The site on this target asks a binder to do two things at once. Its helices present small, greasy alanines and isoleucines, which reward close packing by nonpolar side chains. Set among them are a lysine and an arginine, whose positive charges call for acidic partners. Nearby loops add a glycine, a valine and exposed backbone. A good binder has to satisfy the grease and the charge without letting one spoil the other.

The target is a glutathione S-transferase from Rhodospirillales, possibly one domain of it: MRRALIYHICRQDEWIKARAAGIYNGSSQDINDGFIHFSTAKLIIESAAKHRFGQDNLALIEVNSEDLGDKLKWEISRNNVEFPHLYDALKINLVIRDYNLKLGSDGTHVFPRHWNLG

The binder is a 67-residue helical miniprotein, and its starting sequence is: SYNSEGAIKFYESAIKALKEAGEEDKAKELEEILEIAKKNPNAKPLQIKGRYELAKLYKEIAKKKLQ

In silico complex, binder last:
Amino acid sequence: MRRALIYHICRQDEWIKARAAGIYNGSSQDINDGFIHFSTAKLIIESAAKHRFGQDNLALIEVNSEDLGDKLKWEISRNNVEFPHLYDALKINLVIRDYNLKLGSDGTHVFPRHWNLG
Amino acid sequence: SYNSEGAIKFYESAIKALKEAGEEDKAKELEEILEIAKKNPNAKPLQIKGRYELAKLYKEIAKKKLQ
């Protein structure tokens, strides 16, 4: 419940291909790590500022963690906080919605206000 | 979900143009997606729109190379 909705940020060119194929295998970083990195609603803005600073052409993706089954693991990462890691490809049919995550003038991103993030 | 004969024909047109332009890797990508689309006629709108947008992008690339 407190962890129902989880979030991922990827490049728009990767995302368009995944939407067309019906399956998303993760970013190059996700592939190297062996799982798809997600964040909670509370932490996604901080994660973007840390890992995506200054990058344009990004997509923000919302998924219900309860739909992902046993391949979703909550694992301790930076700052002793648990983050959701998906040890599987993400089926596009499970994506609730996406958003064109625009780059702001200060190098951080402009998030959708009606998604209750941060 | 929607599955349309027009969308399949648009994919086939994009694949043909890509092959004519020598874009064999992109043509193969669309062929694989078209096969998936034929097997899953009840894809959700996000995926259907993604198929169209990718085919449109690749067809524009092919047209530019054939100029």

No one has measured binding here; the structures and the effects of every mutation are computed predictions.

In the starting model, the binder's helix 3 does most of the work. Leu46 packs on the target's Arg19, Ile92 and Val95; Gln47 sits on Gly22; Arg51 rests on Ala20; Glu53 packs on Ile16 and forms a salt bridge with Arg19; Leu54 covers Ile16, Lys17 and Ala20. Ile33 on helix 2 adds packing on Ala20, and Lys44, in the loop before helix 3, lies against Asn93. Each mutant below changes the parent, meaning the best design so far.

Do R51K and E53D together favour or disfavour binding? In the parent, Arg51 packs on the target's Ala20, while Glu53 packs on Ile16 and pairs with Arg19.

Prediction: they disfavour it, and the parent stays. The model gives no reliable placement for either new side chain. Both swaps keep their charge, so charge alone doesn't explain the loss, and the pair can't be split into separate effects.

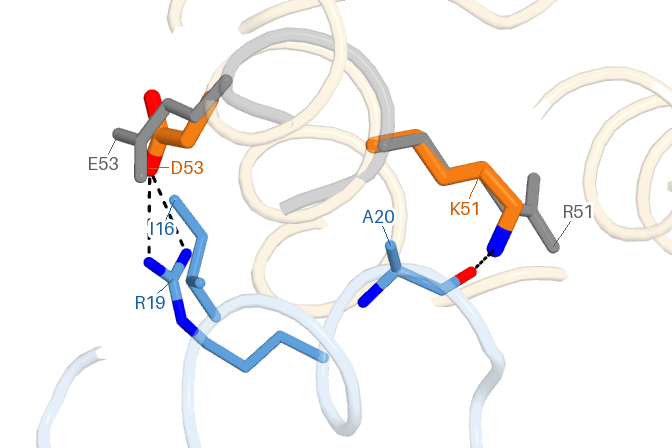
Binder mutations R51K and E53D near the target's Ile16, Arg19 and Ala20, with old side chains in gray, new ones in orange and target residues in blue. Each close-up shows one of several predicted models, with close polar atoms joined by dashes; the text counts only contacts that most of the models share.

Is the mutant with F10N and R51W worth pursuing? Phe10, on helix 1, has no steady contact with the target. Arg51 packs on Ala20.

Prediction: yes, it binds better, and both mutations join the parent. Trp51 still packs on Ala20 and now hydrogen-bonds to its backbone. Elsewhere, Ile36 gains packing on the target's Ala21 and Gln47 gains a hydrogen bond to the backbone of Ala20, while Leu54 loses Lys17. Tryptophan's broad aromatic surface probably suits this alanine patch, though F10N may contribute too.

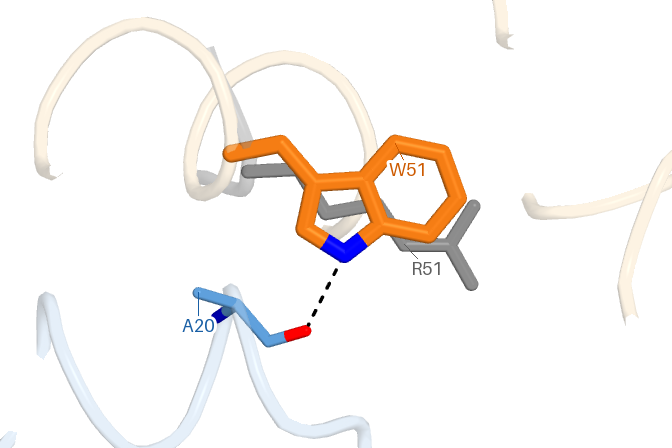
Binder mutation R51W beside the target's Ala20.

How does the P45E mutant bind compared with the parent? Pro45 opens helix 3, next to two contact residues, but has no steady contact of its own.

Prediction: it binds more tightly than the parent, so Glu45 is carried forward. The new side chain doesn't settle on the target either, and the contacts offer no explanation for the gain.

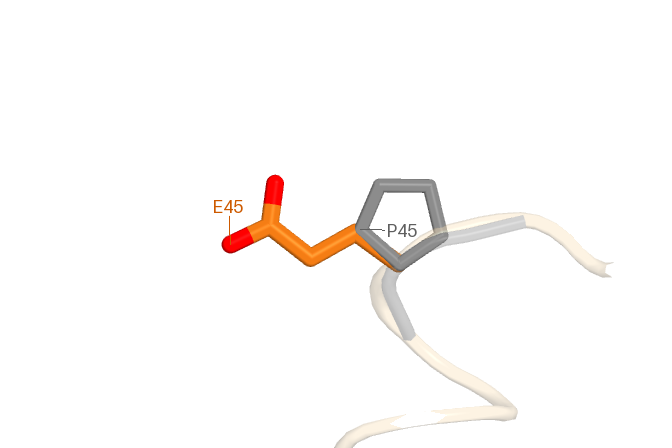
Binder mutation P45E, with no target residue close enough to be drawn.

Does Q47R show enhanced affinity over the parent? Gln47 packs on the target's Gly22, and its side chain hydrogen-bonds to the backbone of Ala20.

Prediction: no, affinity is sharply diminished, and Gln47 stays. The model can't place the arginine with any confidence. A likely reason is that a larger, positively charged side chain suits this spot poorly, with the target's own Arg19 nearby.

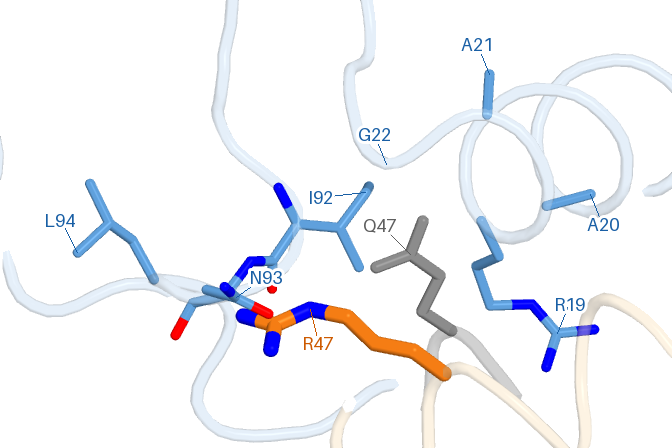
Binder mutation Q47R, laid onto the earlier design's pose, near the target's Arg19, Ala20, Ala21, Gly22, Ile92, Asn93 and Leu94.

Do E29D and E53F together improve, impair or maintain binding? In the current parent, Glu29 on helix 2 packs on the target's Lys17 and forms a salt bridge with it. Glu53 packs on Ile16 and pairs with Arg19.

Prediction: they likely impair it badly, so neither is kept. No dependable pose emerges for either residue. Phenylalanine has no charge to offer Arg19, which probably hurts, but the contribution of E29D remains unknown.

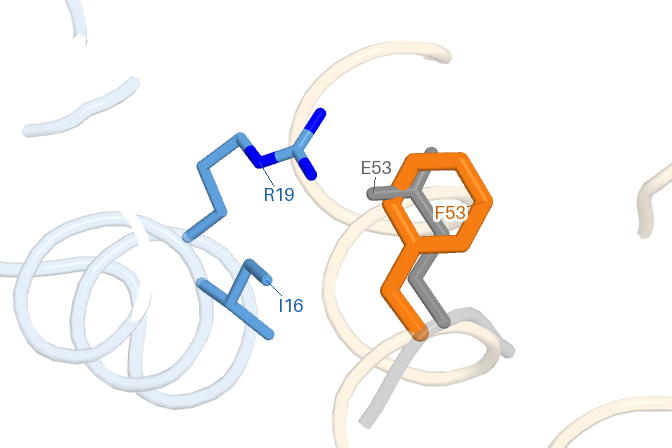
Binder mutation E53F near the target's Ile16 and Arg19.

Does K44S favour or disfavour binding? Lys44 lies in the loop before helix 3, with its long side chain against the target's Asn93.

Prediction: it disfavours binding, and the parent is unchanged. The binder shifts to a different pose, in which Ser44 hydrogen-bonds to the target's Asp88. Serine is probably too short to replace lysine's reach towards Asn93, and the new hydrogen bond doesn't make up for the change.

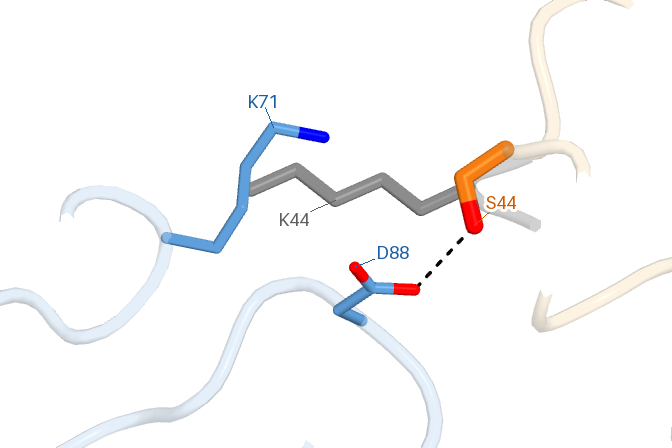
Binder mutation K44S near the target's Lys71 and Asp88, with the old binder laid onto the new pose.

Is Y58D worth pursuing? Tyr58, further along helix 3, makes only slight contact with the target's Lys17.

Prediction: no, it binds much worse, and Tyr58 remains. The model finds no trustworthy position for the aspartate. On charge alone, an acid near a lysine might look attractive, so the contacts don't account for a loss this large.

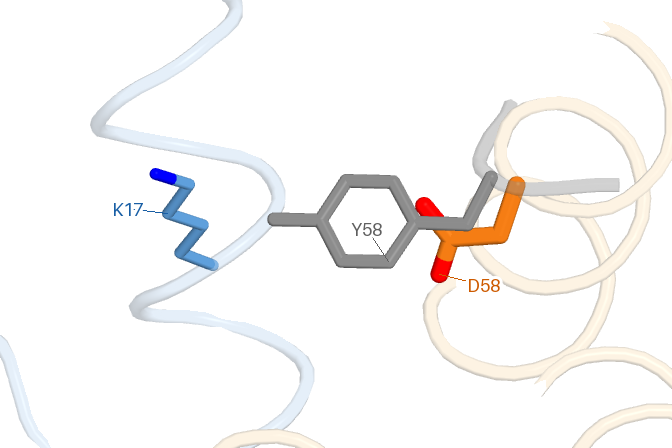
Binder mutation Y58D, laid onto the earlier design's pose, near the target's Lys17.

How does the E53M mutant bind compared with the parent? Glu53 again combines packing on Ile16 with a salt bridge to Arg19, and here it's the only residue changed.

Prediction: it binds far more weakly than the parent, which stands. Met53 has no well-defined placement. Methionine could suit the isoleucine, but it's uncharged and can't pair with Arg19, which is the likeliest cause.

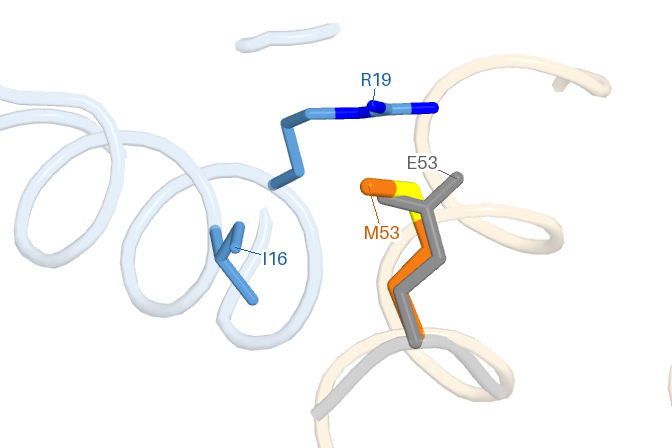
Binder mutation E53M near the target's Ile16 and Arg19.

Does the mutant with E29R and I33A show enhanced affinity? Glu29 packs on and pairs with the target's Lys17. Ile33, one helical turn along, packs on Ala20.

Prediction: no, affinity is strongly diminished, and both mutations are dropped. Neither new residue keeps a steady contact, and Ile36 loses its packing on Ala21. Arginine brings like charge towards Lys17 and alanine offers less greasy surface, so either change could plausibly hurt; the pair doesn't show which matters more.

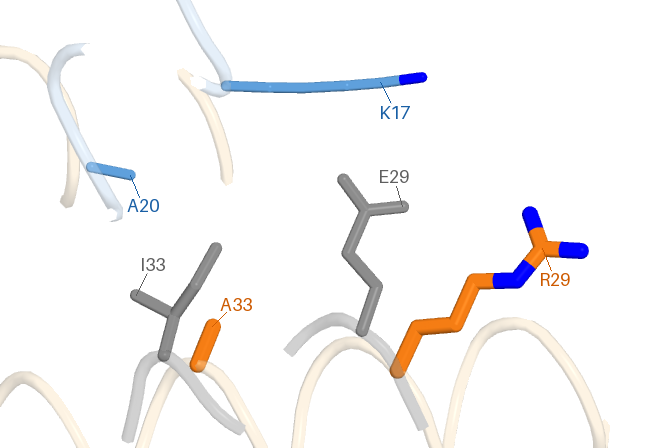
Binder mutations E29R and I33A near the target's Lys17 and Ala20.

Do Y11L and E53D together improve, impair or maintain binding? Tyr11 on helix 1 only grazes the target's Ala20. Glu53 holds its usual place against Ile16 and Arg19.

Prediction: they likely improve it by a large margin, and both enter the parent. Asp53 keeps the packing on Ile16 and the salt bridge with Arg19, while Leu11 has no steady contact. Ile33 also gains Ala21, and Leu57 gains Ile16. The added greasy packing probably helps, but credit can't be divided between the two mutations.

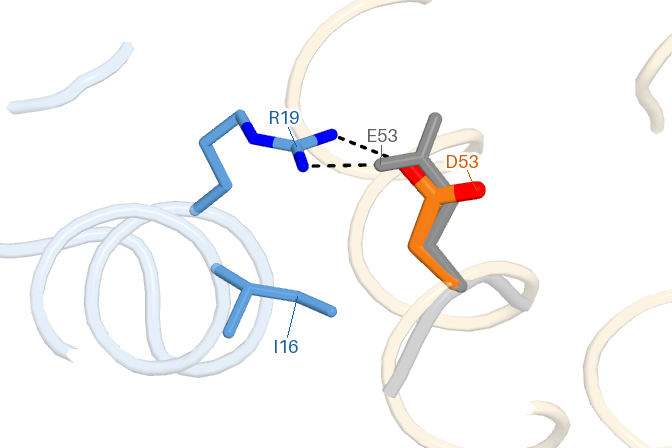
Binder mutation E53D near the target's Ile16 and Arg19.

Does L46M favour or disfavour binding? Leu46, near the start of helix 3, packs on the target's Arg19, Ile92 and Val95.

Prediction: it does neither, so the parent keeps leucine. Met46 holds all three contacts and reaches Arg97 and Asp98 as well, but Asp53 and Leu57 both lose their packing on Ile16. These gains and losses may roughly cancel, as one flexible nonpolar side chain replaces another.

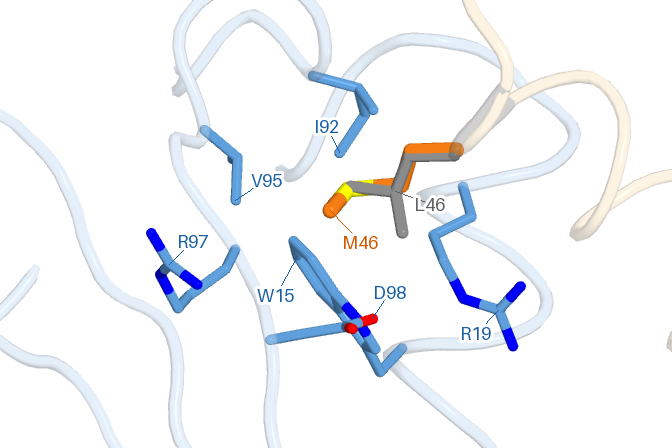
Binder mutation L46M near the target's Trp15, Arg19, Ile92, Val95, Arg97 and Asp98.

Is Q47V worth pursuing? Gln47 still packs on Gly22 and hydrogen-bonds to the backbone of Ala20.

Prediction: no, it binds worse, and glutamine stays. Val47 packs on the target's Ile92 instead, and Lys44 picks up a hydrogen bond to the backbone of Val95. Valine's nonpolar side chain can't replace glutamine's hydrogen bond, which probably outweighs those gains.

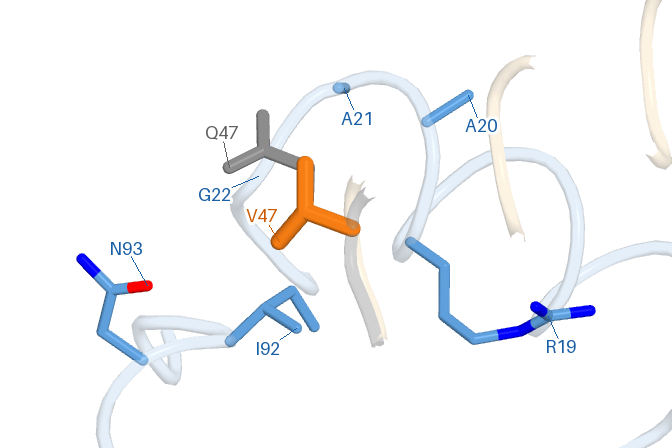
Binder mutation Q47V near the target's Arg19, Ala20, Ala21, Gly22, Ile92 and Asn93.

How does the mutant with E29Y and K49Y bind compared with the parent? In this parent, Glu29 has only a faint contact with the target's Lys17. Lys49 on helix 3 sits close to Arg19, which carries the same charge.

Prediction: it binds about as the parent does, so neither mutation is adopted. Tyr29 packs on Lys17, and Tyr49 makes slight contact with Arg19. Removing the like charge might have been expected to help, but no net benefit appears.

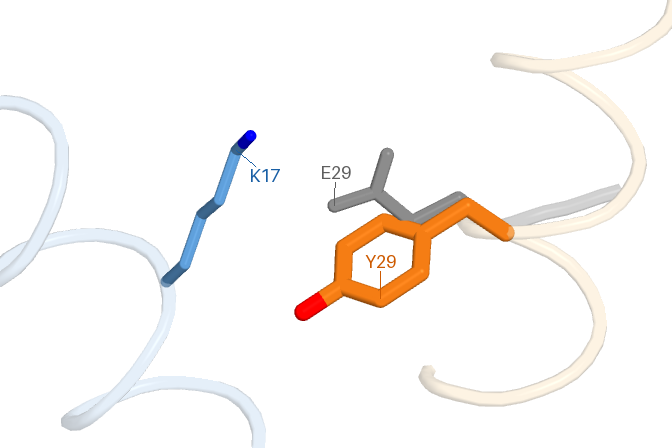
Binder mutation E29Y near the target's Lys17.

Does the mutant with L46E and L54I show enhanced affinity? Leu46 covers Arg19, Ile92 and Val95, while Leu54 packs on Ile16 and Ala20.

Prediction: no, affinity is greatly diminished, and the parent stays. Glu46 makes no steady contact, whereas Ile54 keeps its two and adds Lys17. Lys44 loses Asn93, and Asp53 loses its packing on Ile16. The likely problem is a charged side chain where the target offers Ile92 and Val95, though this mutant alone can't prove it.

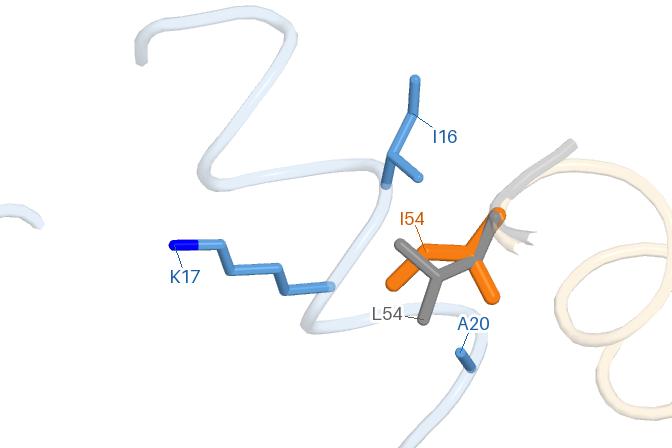
Binder mutation L54I near the target's Ile16, Lys17 and Ala20.

Do K44R and L54I together improve, impair or maintain binding? Lys44 packs on Asn93, and Leu54 on Ile16 and Ala20.

Prediction: they likely maintain it, and the parent is kept. Arg44 still packs on Asn93 and hydrogen-bonds to the backbone of Asn93 and Val95. Ile54 again touches Ile16, Lys17 and Ala20. Both swaps preserve the general character of the side chain, which may be why little changes.

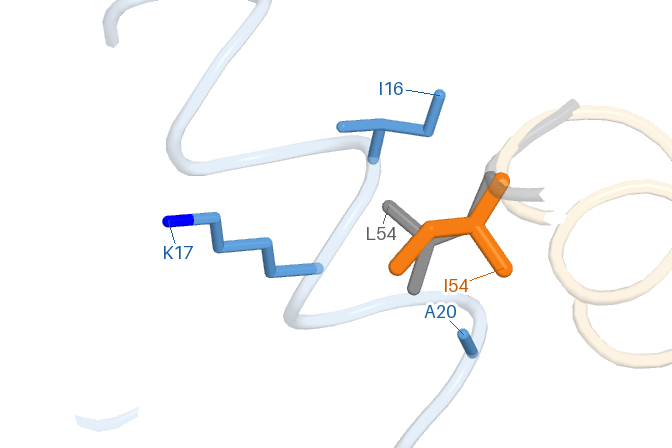
Binder mutation L54I, in the mutant that also carries K44R, near the target's Ile16, Lys17 and Ala20.

Do L46E and D53W together favour or disfavour binding? Leu46 packs on Arg19, Ile92 and Val95. Asp53 packs on Ile16 and pairs with Arg19.

Prediction: they strongly disfavour it, and both are rejected. The model places neither residue reliably. The pair puts charge where the parent has grease and removes charge where it has a salt bridge, so both changes may contribute.

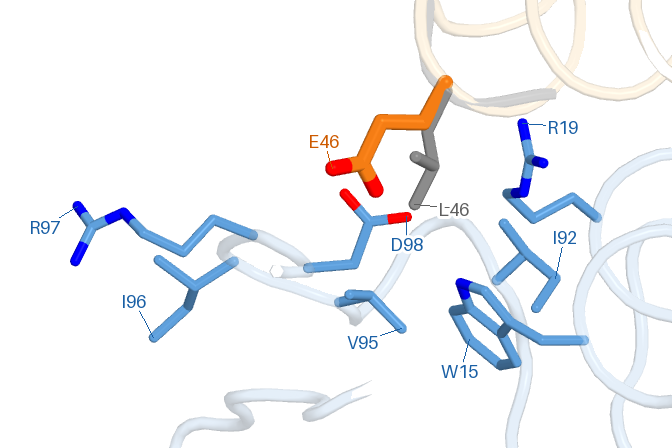
Binder mutation L46E, laid onto the earlier design's pose, near the target's Trp15, Arg19, Ile92, Val95, Ile96, Arg97 and Asp98.

The best design overall is therefore the parent that gained Y11L and E53D, which also carries F10N, P45E and R51W. It is predicted to bind far better than the starting design, and its modelled interface is confident. Its sequence is: SYNSEGAIKNLESAIKALKEAGEEDKAKELEEILEIAKKNPNAKELQIKGWYDLAKLYKEIAKKKLQ

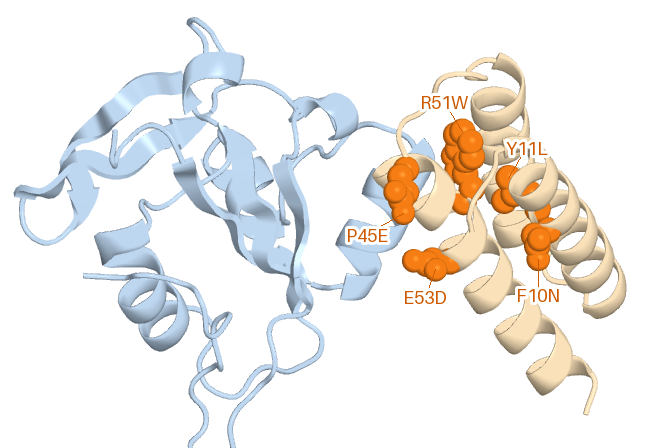
The whole final complex, with the target in pale blue, the binder in pale orange and the side chains that differ from the start as orange spheres.

What does this target want from a binder? The predictions favour a nonpolar residue at 46, against Ile92 and Val95. Leucine and methionine do equally well there, while both mutants with glutamate fare far worse, each alongside a second mutation. Position 54 also wants grease, and isoleucine seems an acceptable stand-in for leucine. Ile33 and Ile36 cover the alanines; the one mutant that trims Ile33 loses badly, but it also changes Glu29.

Position 53 wants an acid for Arg19. Methionine alone is costly, and the mutants with phenylalanine or tryptophan fail too. Aspartate appears in one losing pair and one winning pair, so its advantage over glutamate is unsettled. Position 47 favours glutamine, with its hydrogen bond to the backbone of Ala20, over arginine or valine. At 51, tryptophan looks promising against Ala20, although it arrived with F10N. At 44, a long, positively charged side chain is favoured over serine.

The things to avoid are charge at 46, loss of the acid at 53, and aspartate at 58. The gain from P45E is a reminder that a residue can matter in these predictions without touching the target, for reasons the contacts don't reveal.